# Side-chain replacements in a minibinder against FliJ

A leucine flanked by small alanines stands out on an otherwise highly charged helical face of the target, the flagellar protein FliJ from Hyphomonadaceae.

Target sequence: MRTLETLIKRARKDVDALAVEMRRALETRGEIIAEMAACEASIEAEASMFDGTPMAGLGFAAFLDRQKLRKANLDEALKLAEKAHAECQEAMNAAYAELKKLEHLLSMEKTKARVEEEKKEQAVFDERSSQMFGR

Starting binder, 94 residues: SKEKQERIKKILLKVIDAIQYVLDNVDLSDESKQRLLNMKKLSESFTKLVAVMDAENLKNLFKLVISSSEILIEINPDKKEVFDKIIEIAKKGL

Folding the sequences together gives this model.
């Protein structure tokens, strides 16, 4: 009983910690997606202000090169966050399964203890009834 | 391993500190400041995820920091040395 309850407390703590990490991975992914959208909007805005002069053309080309690299970096960041989220999900699934296994074992131990206590209570009641009515 | 995870986390914290130093002490355009803030935010977020990242994923994180810093060098060639410091720290995670 005491050992199973201690293990269940630790398993719940593990699940809670992984839930926090999972939320952080999802927030990171959302932030990266938002930055990718901002990058696309920046390209569109700059393209709409392009006046076609040679000097503006040089500046726009340099800007596009930088945004292309930024998008590639954001694509890689998204892959990192998605992989981290997947690994966190797997760890969460394992931690939750362990918690449920321990909770089941505790339920089985409590059922065994209740059945044994009921057997003892019935024996005490039967003994008292025999002493009372056997005279 | 837990020891390798702590070493990687320390390197990420040093990257974050180096980014903050540049933000505090180097005169940069609003665009370059925002790029550094985004890089800092990503590094902070991934510091929290080190325990669930495998070795390849962690190396790719440091490669991303390096690539992002190289973009800042292209924008600010006169300030190459401060971004090279960030790259030097991040290379320790490879």

That leucine is Leu80, and the binder lays its second and third helices against the surface around it. All structures and binding effects here are computed, not measured. Each variant is compared with the template, the best design so far, which changes only when a variant beats it.

## Asn57 to Gln

Binder Asn57, in helix 3, hydrogen-bonds to the backbone of target Leu80 and rests against Leu80 and Lys83. Glutamine presumably makes the binder far inferior to the template. No reliable pose emerges; the extra methylene may carry the amide past its backbone partner.

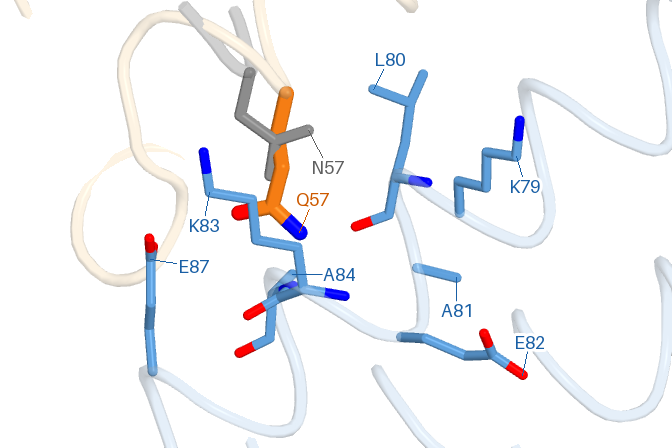
Asn57 (gray) to Gln (orange), laid onto the template's pose, with target residues including Leu80 and Lys83 in blue. Here and below, any dashes link polar atoms that lie close in one sampled model; the text goes by what most predictions agree on, which may be fewer bonds.

## Asn57 to Arg

The same asparagine beside target Leu80 becomes a long, cationic arginine. Predicted affinity is compromised. The binder cannot be placed with confidence, and again the likely trouble is too much reach for a close backbone contact.

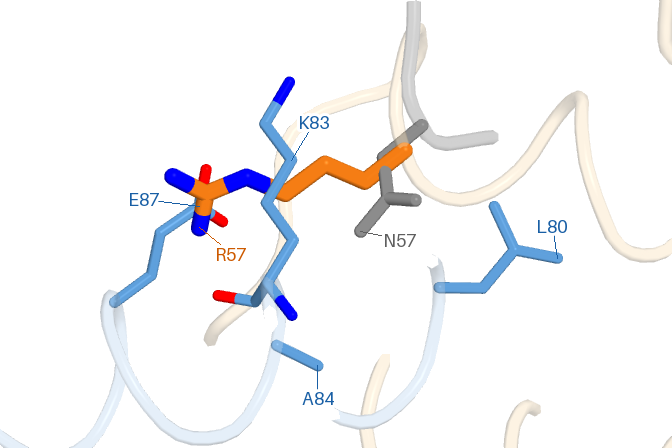
Asn57 to Arg on the template's pose, near target Leu80, Lys83 and Glu87.

## Lys41 to Gln

Binder Lys41, in helix 2, forms a salt bridge with target Glu31. Should glutamine be adopted, the target is expected to be held about equally tightly. Gln41 only grazes Glu31, suggesting that the bridge adds little, and the template keeps its lysine.

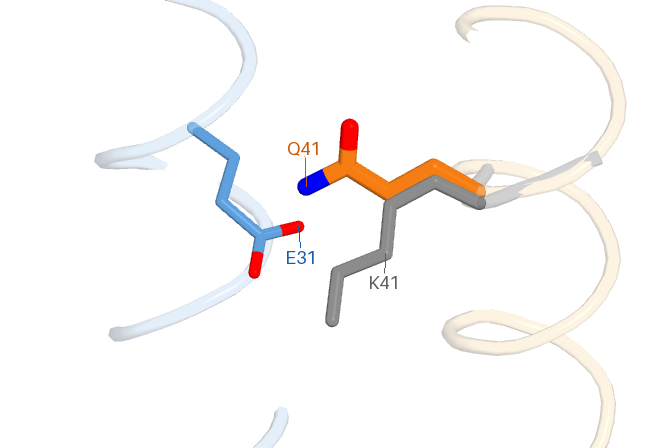
Lys41 to Gln beside target Glu31.

## Leu64 to Met

Binder Leu64, in helix 3, lies against target Asn73 and Ala77. Set against the template, the methionine variant is judged far worse in predicted binding. It has no dependable pose, perhaps because a flexible chain offers a less defined packing surface.

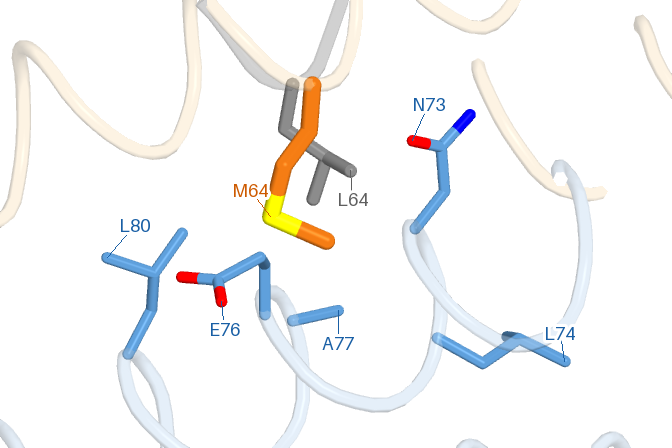
Leu64 to Met on the template's pose, near target Asn73, Ala77 and Leu80.

## Val52 to Thr

Binder Val52, at the end of helix 2, touches target Cys88. Threonine is predicted to leave the binder much inferior to the template. The docking becomes uncertain; since the shapes are nearly identical, the probable cost is a hydroxyl in a nonpolar contact.

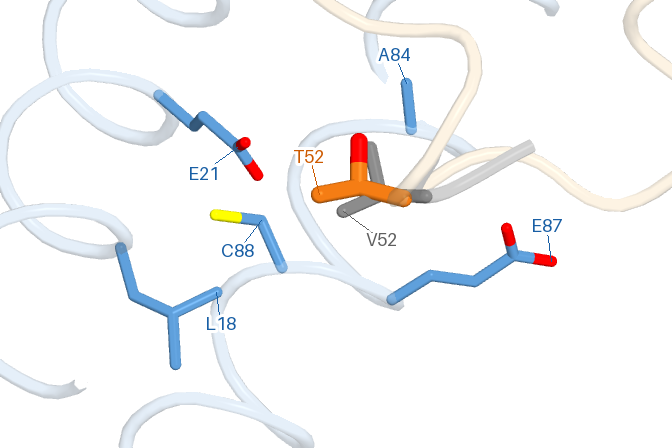
Val52 to Thr on the template's pose, near target Glu87 and Cys88.

## Leu64 to Asp

Aspartate replaces the binder leucine covering target Asn73 and Ala77. Computed affinity is severely compromised. No convincing complex results, plausibly because a short carboxylate loses packing and brings negative charge near target Glu76.

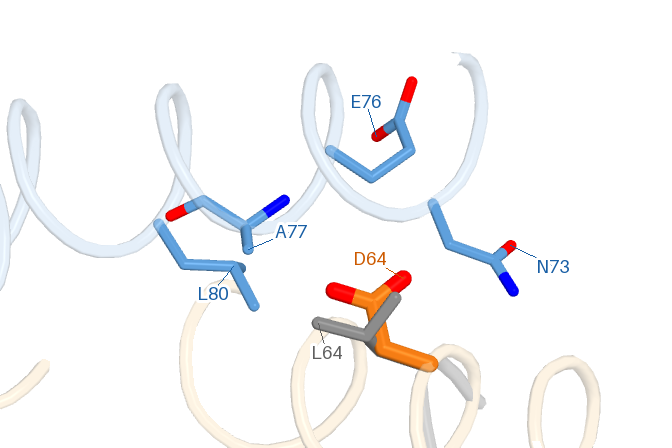
Leu64 to Asp on the template's pose, near target Asn73, Glu76 and Ala77.

## Leu64 to Tyr

Tyrosine replaces that same leucine over target Asn73 and Ala77. With it, the target is expected to be held far more tightly, and this variant becomes the template. Tyr64 keeps both contacts and reaches Leu80, probably because a broad, rigid ring covers more of the helix.

The pose also shifts, so the gain may not all be local. Binder Gln34 and Arg35 gain hydrogen bonds to target Glu31 and Asn73, respectively, and binder Leu42 trades target Ile32 for Thr28. Binder Ser45 loses its packing against Thr28, as Phe46 does against Ala81.

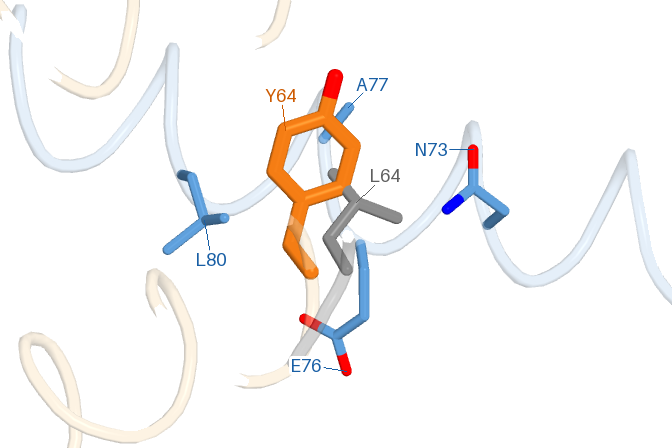
Leu64 to Tyr with target Asn73, Glu76, Ala77 and Leu80.

## Ser67 to Leu

In the new template, Ser67 of binder helix 3 hydrogen-bonds to target Asn73. The leucine variant's modelled binding is judged far worse. Its placement is unresolved, but leucine cannot make that bond and may crowd the asparagine.

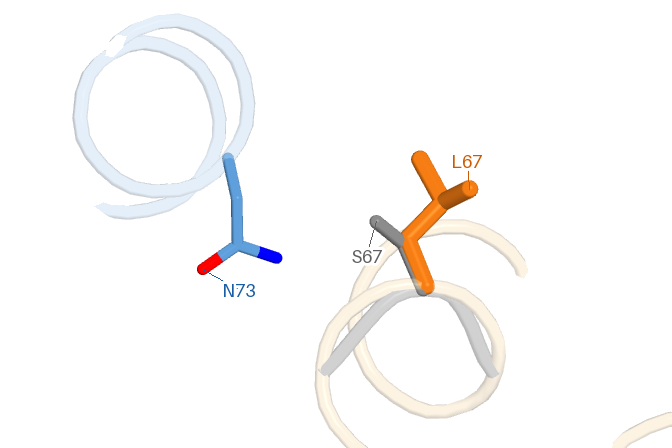
Ser67 to Leu on the template's pose, beside target Asn73.

## Leu42 to Phe

Binder Leu42, in helix 2, nestles among target Thr28, Ala77, Leu80 and Ala81. Phenylalanine presumably yields a far poorer binder than the template. No trustworthy pose appears, suggesting that a flat ring fits this recess badly.

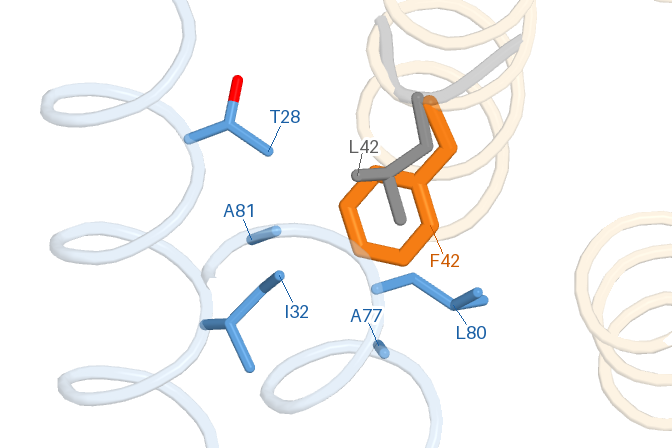
Leu42 to Phe on the template's pose, among target Thr28, Ala77, Leu80 and Ala81.

## Ser68 to Pro

Binder Ser68, in helix 3, also hydrogen-bonds to target Asn73. With proline, predicted affinity falls sharply. The complex is poorly defined; proline removes the hydroxyl and probably distorts the helix, and the two effects cannot be separated.

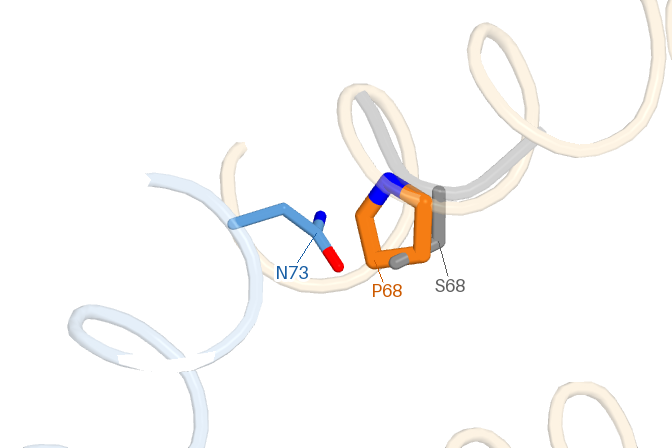
Ser68 to Pro on the template's pose, beside target Asn73.

## Phe46 to Leu

Binder Phe46, in helix 2, leans on target Leu80. Should leucine take its place, the target is predicted to be held far more weakly. No pose is secure, and the smaller side chain may leave a gap over Leu80.

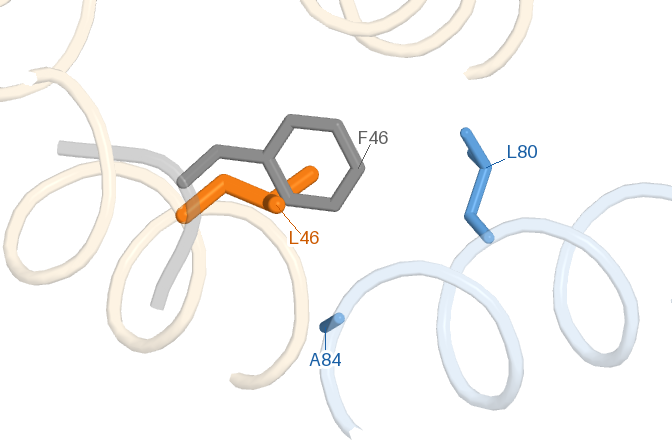
Phe46 to Leu with target Leu80 and Ala84.

## Met53 to Ala

Binder Met53, in the loop between helices 2 and 3, lies along target Lys83, Ala84 and Glu87. The alanine variant comes out worse than the template in computed binding. Ala53, apparently too short, makes no lasting contact. The pose shifts, binder Gln34 and Ser67 lose their hydrogen bonds, and Val52 leaves target Glu87.

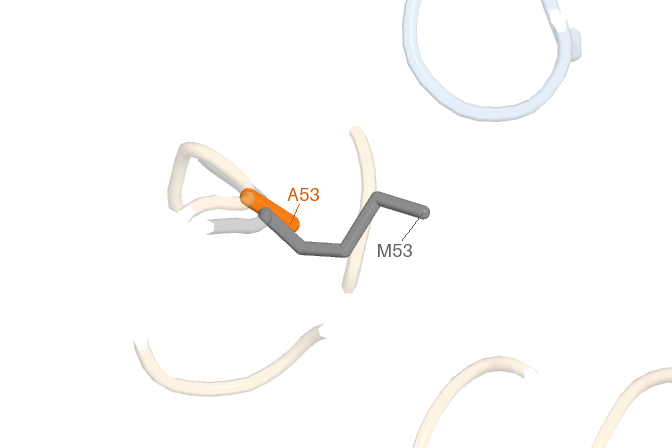
Met53 to Ala, with the old binder laid onto the new pose and no target residue close enough to draw.

## Leu42 to Ile

Binder Leu42, seated against target Thr28, Ala77, Leu80 and Ala81, becomes its isomer. In predicted binding, this makes the design far inferior to the template. It finds no reliable seat; with volume unchanged, the position of the branch seems to matter.

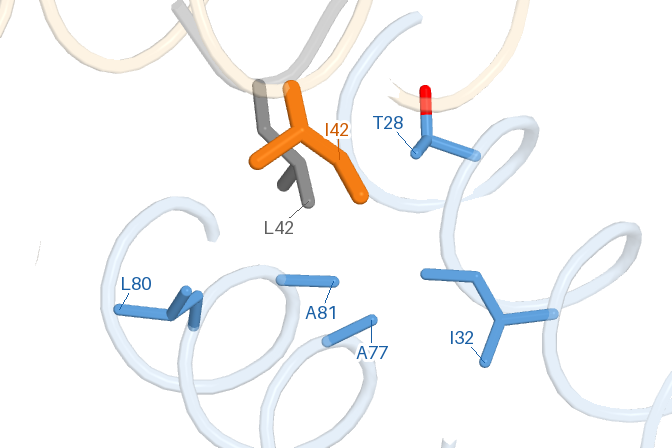
Leu42 to Ile on the template's pose, among target Thr28, Ala77, Leu80 and Ala81.

## Leu49 to Gln

Binder Leu49, in helix 2, contacts target Ala84, Glu87 and Cys88. Expected affinity with glutamine is heavily compromised. The arrangement is left in doubt, likely because an amide is costly to bury against alanine and cysteine.

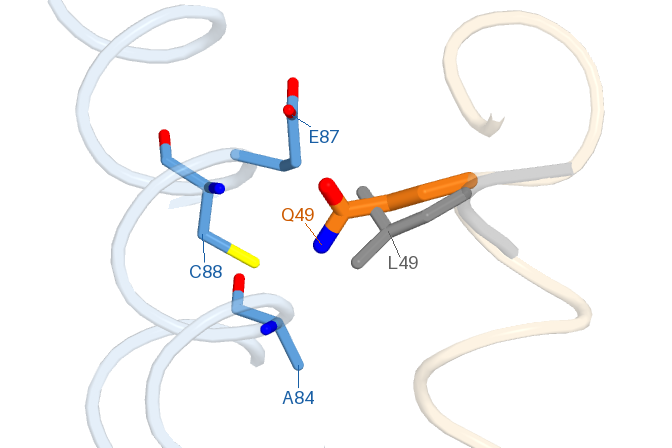
Leu49 to Gln on the template's pose, near target Ala84, Glu87 and Cys88.

## Leu61 to Lys

Binder Leu61, in helix 3, presses on target Leu80. If lysine is adopted, the predicted grip on the target is far weaker. No credible pose remains, as one might expect from putting charge into a hydrophobic cluster.

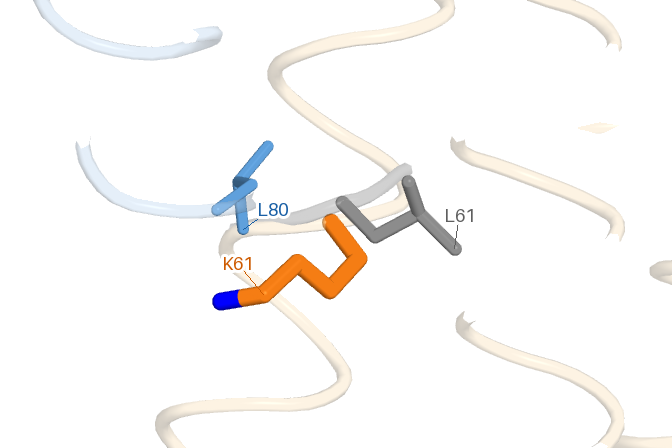
Leu61 to Lys on the template's pose, beside target Leu80.

## Tyr64 to Gly

Binder Tyr64 spans target Asn73, Ala77 and Leu80. Against the template, the glycine variant's computed binding is judged far worse. It cannot be docked confidently; glycine removes the whole packing surface and may also loosen helix 3.

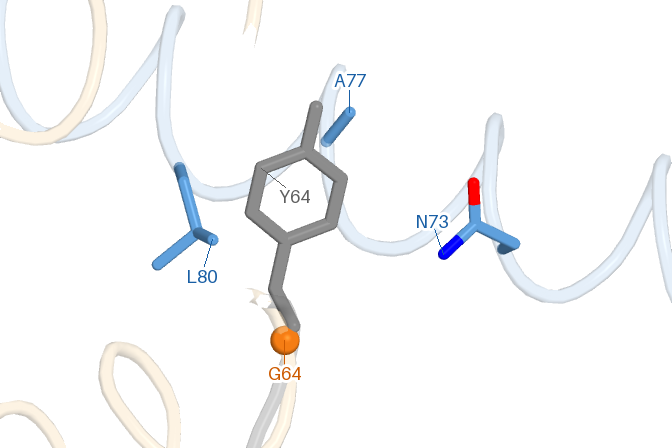
Tyr64 to Gly on the template's pose, with target Asn73, Ala77 and Leu80.

## Leu61 to Phe

Phenylalanine replaces binder Leu61 against target Leu80. This presumably makes the binder inferior to the template. Phe61 still meets Leu80, but binder Leu42 no longer does, and Ser68 loses its bond to target Asn73. The larger ring may nudge its neighbours off their partners.

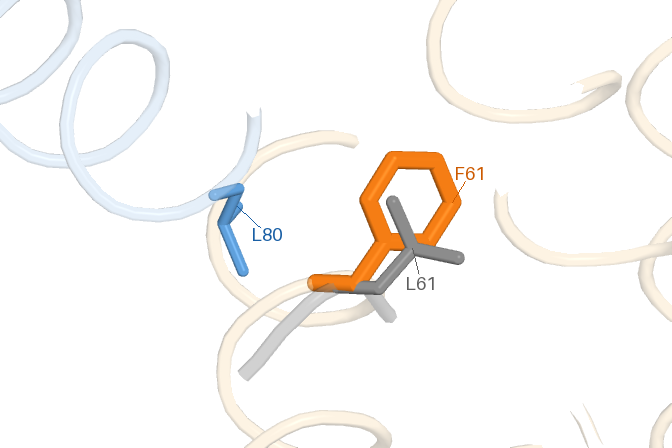
Leu61 to Phe beside target Leu80.

## Arg35 to Leu

Binder Arg35, in helix 2, hydrogen-bonds to target Asn73 but sits near the like charge of target Arg70. With leucine, predicted affinity is improved, and the replacement joins Tyr64 in the template.

Leu35 scarcely reaches Asn73, so relief of repulsion is the likelier explanation. The binder's own Glu31 gains a salt bridge to target Arg66, Leu49 reaches target Glu21, and Val52 moves from target Glu87 to Ala91. Binder Lys48 is no longer close to target Arg24, while binder Gln34 gives up its hydrogen bond.

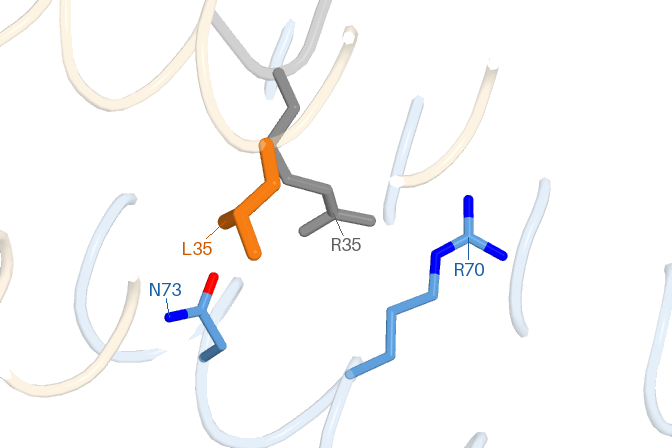
Arg35 to Leu with target Arg70 and Asn73.

## Leu42 to Trp

Binder Leu42 now rests on target Ala77, Leu80 and Ala81. Should tryptophan be adopted, the target is expected to be held more weakly. Trp42 lies instead against target Thr28, Glu31, Ile32, Glu35 and Leu74, hydrogen-bonding to Glu31. Contacts reshuffle along helix 2, with Phe46 gaining target Thr28 and Ala81 and Leu49 losing Ala84. The new contacts apparently do not repay leaving the recess that leucine fills.

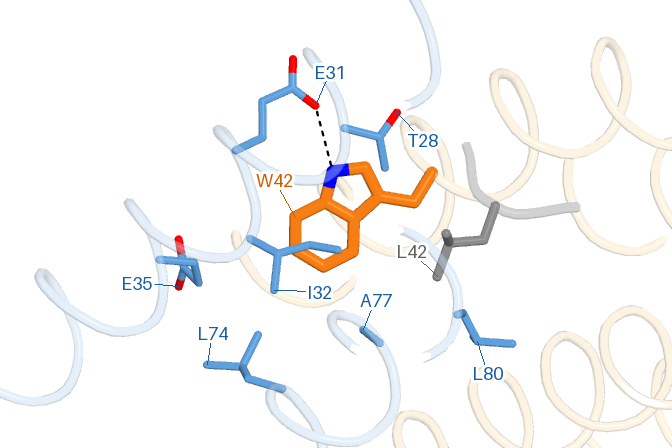
Leu42 to Trp with target residues including Thr28, Glu31, Ile32 and Leu80.

## The resulting design

The best design carries Leu64 to Tyr and Arg35 to Leu. It is predicted to bind far better than the start, with a confidently modelled interface.

Final sequence: SKEKQERIKKILLKVIDAIQYVLDNVDLSDESKQLLLNMKKLSESFTKLVAVMDAENLKNLFKYVISSSEILIEINPDKKEVFDKIIEIAKKGL

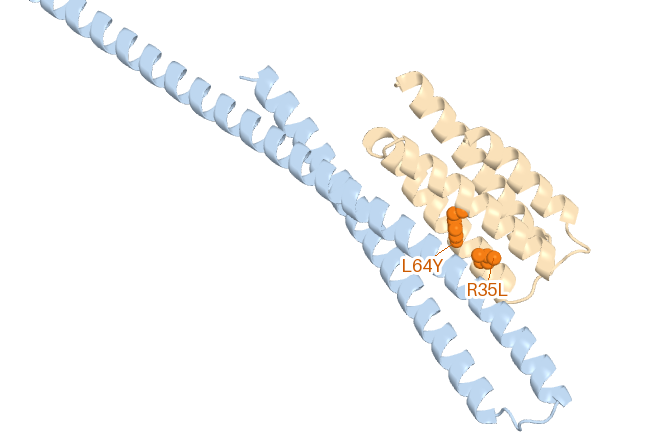
The final complex, target pale blue and binder pale orange, with binder Leu35 and Tyr64 as orange spheres.

## What FliJ wants from a binder

The predictions favor a closely fitted hydrophobic cluster around target Leu80, built from binder Leu42, Phe46, Leu61 and Tyr64. Shape appears to count alongside hydrophobicity: of the side chains tried, aromatic rings do best at 46 and 64, and leucine at 42 and 61. Nonpolar binder Leu49, Val52 and Met53 extend the patch toward target Ala84, Cys88 and Ala91.

At the edges, the models prefer short polar side chains, with asparagine at binder position 57 and serines at 67 and 68 near target Asn73. They favor leucine over arginine at 35, near target Arg66 and Arg70, whereas the salt bridge from binder Lys41 seems dispensable. They argue against polar or charged groups in the hydrophobic patch, trimming its side chains, lengthening residues 57 or 67, and placing proline at 68.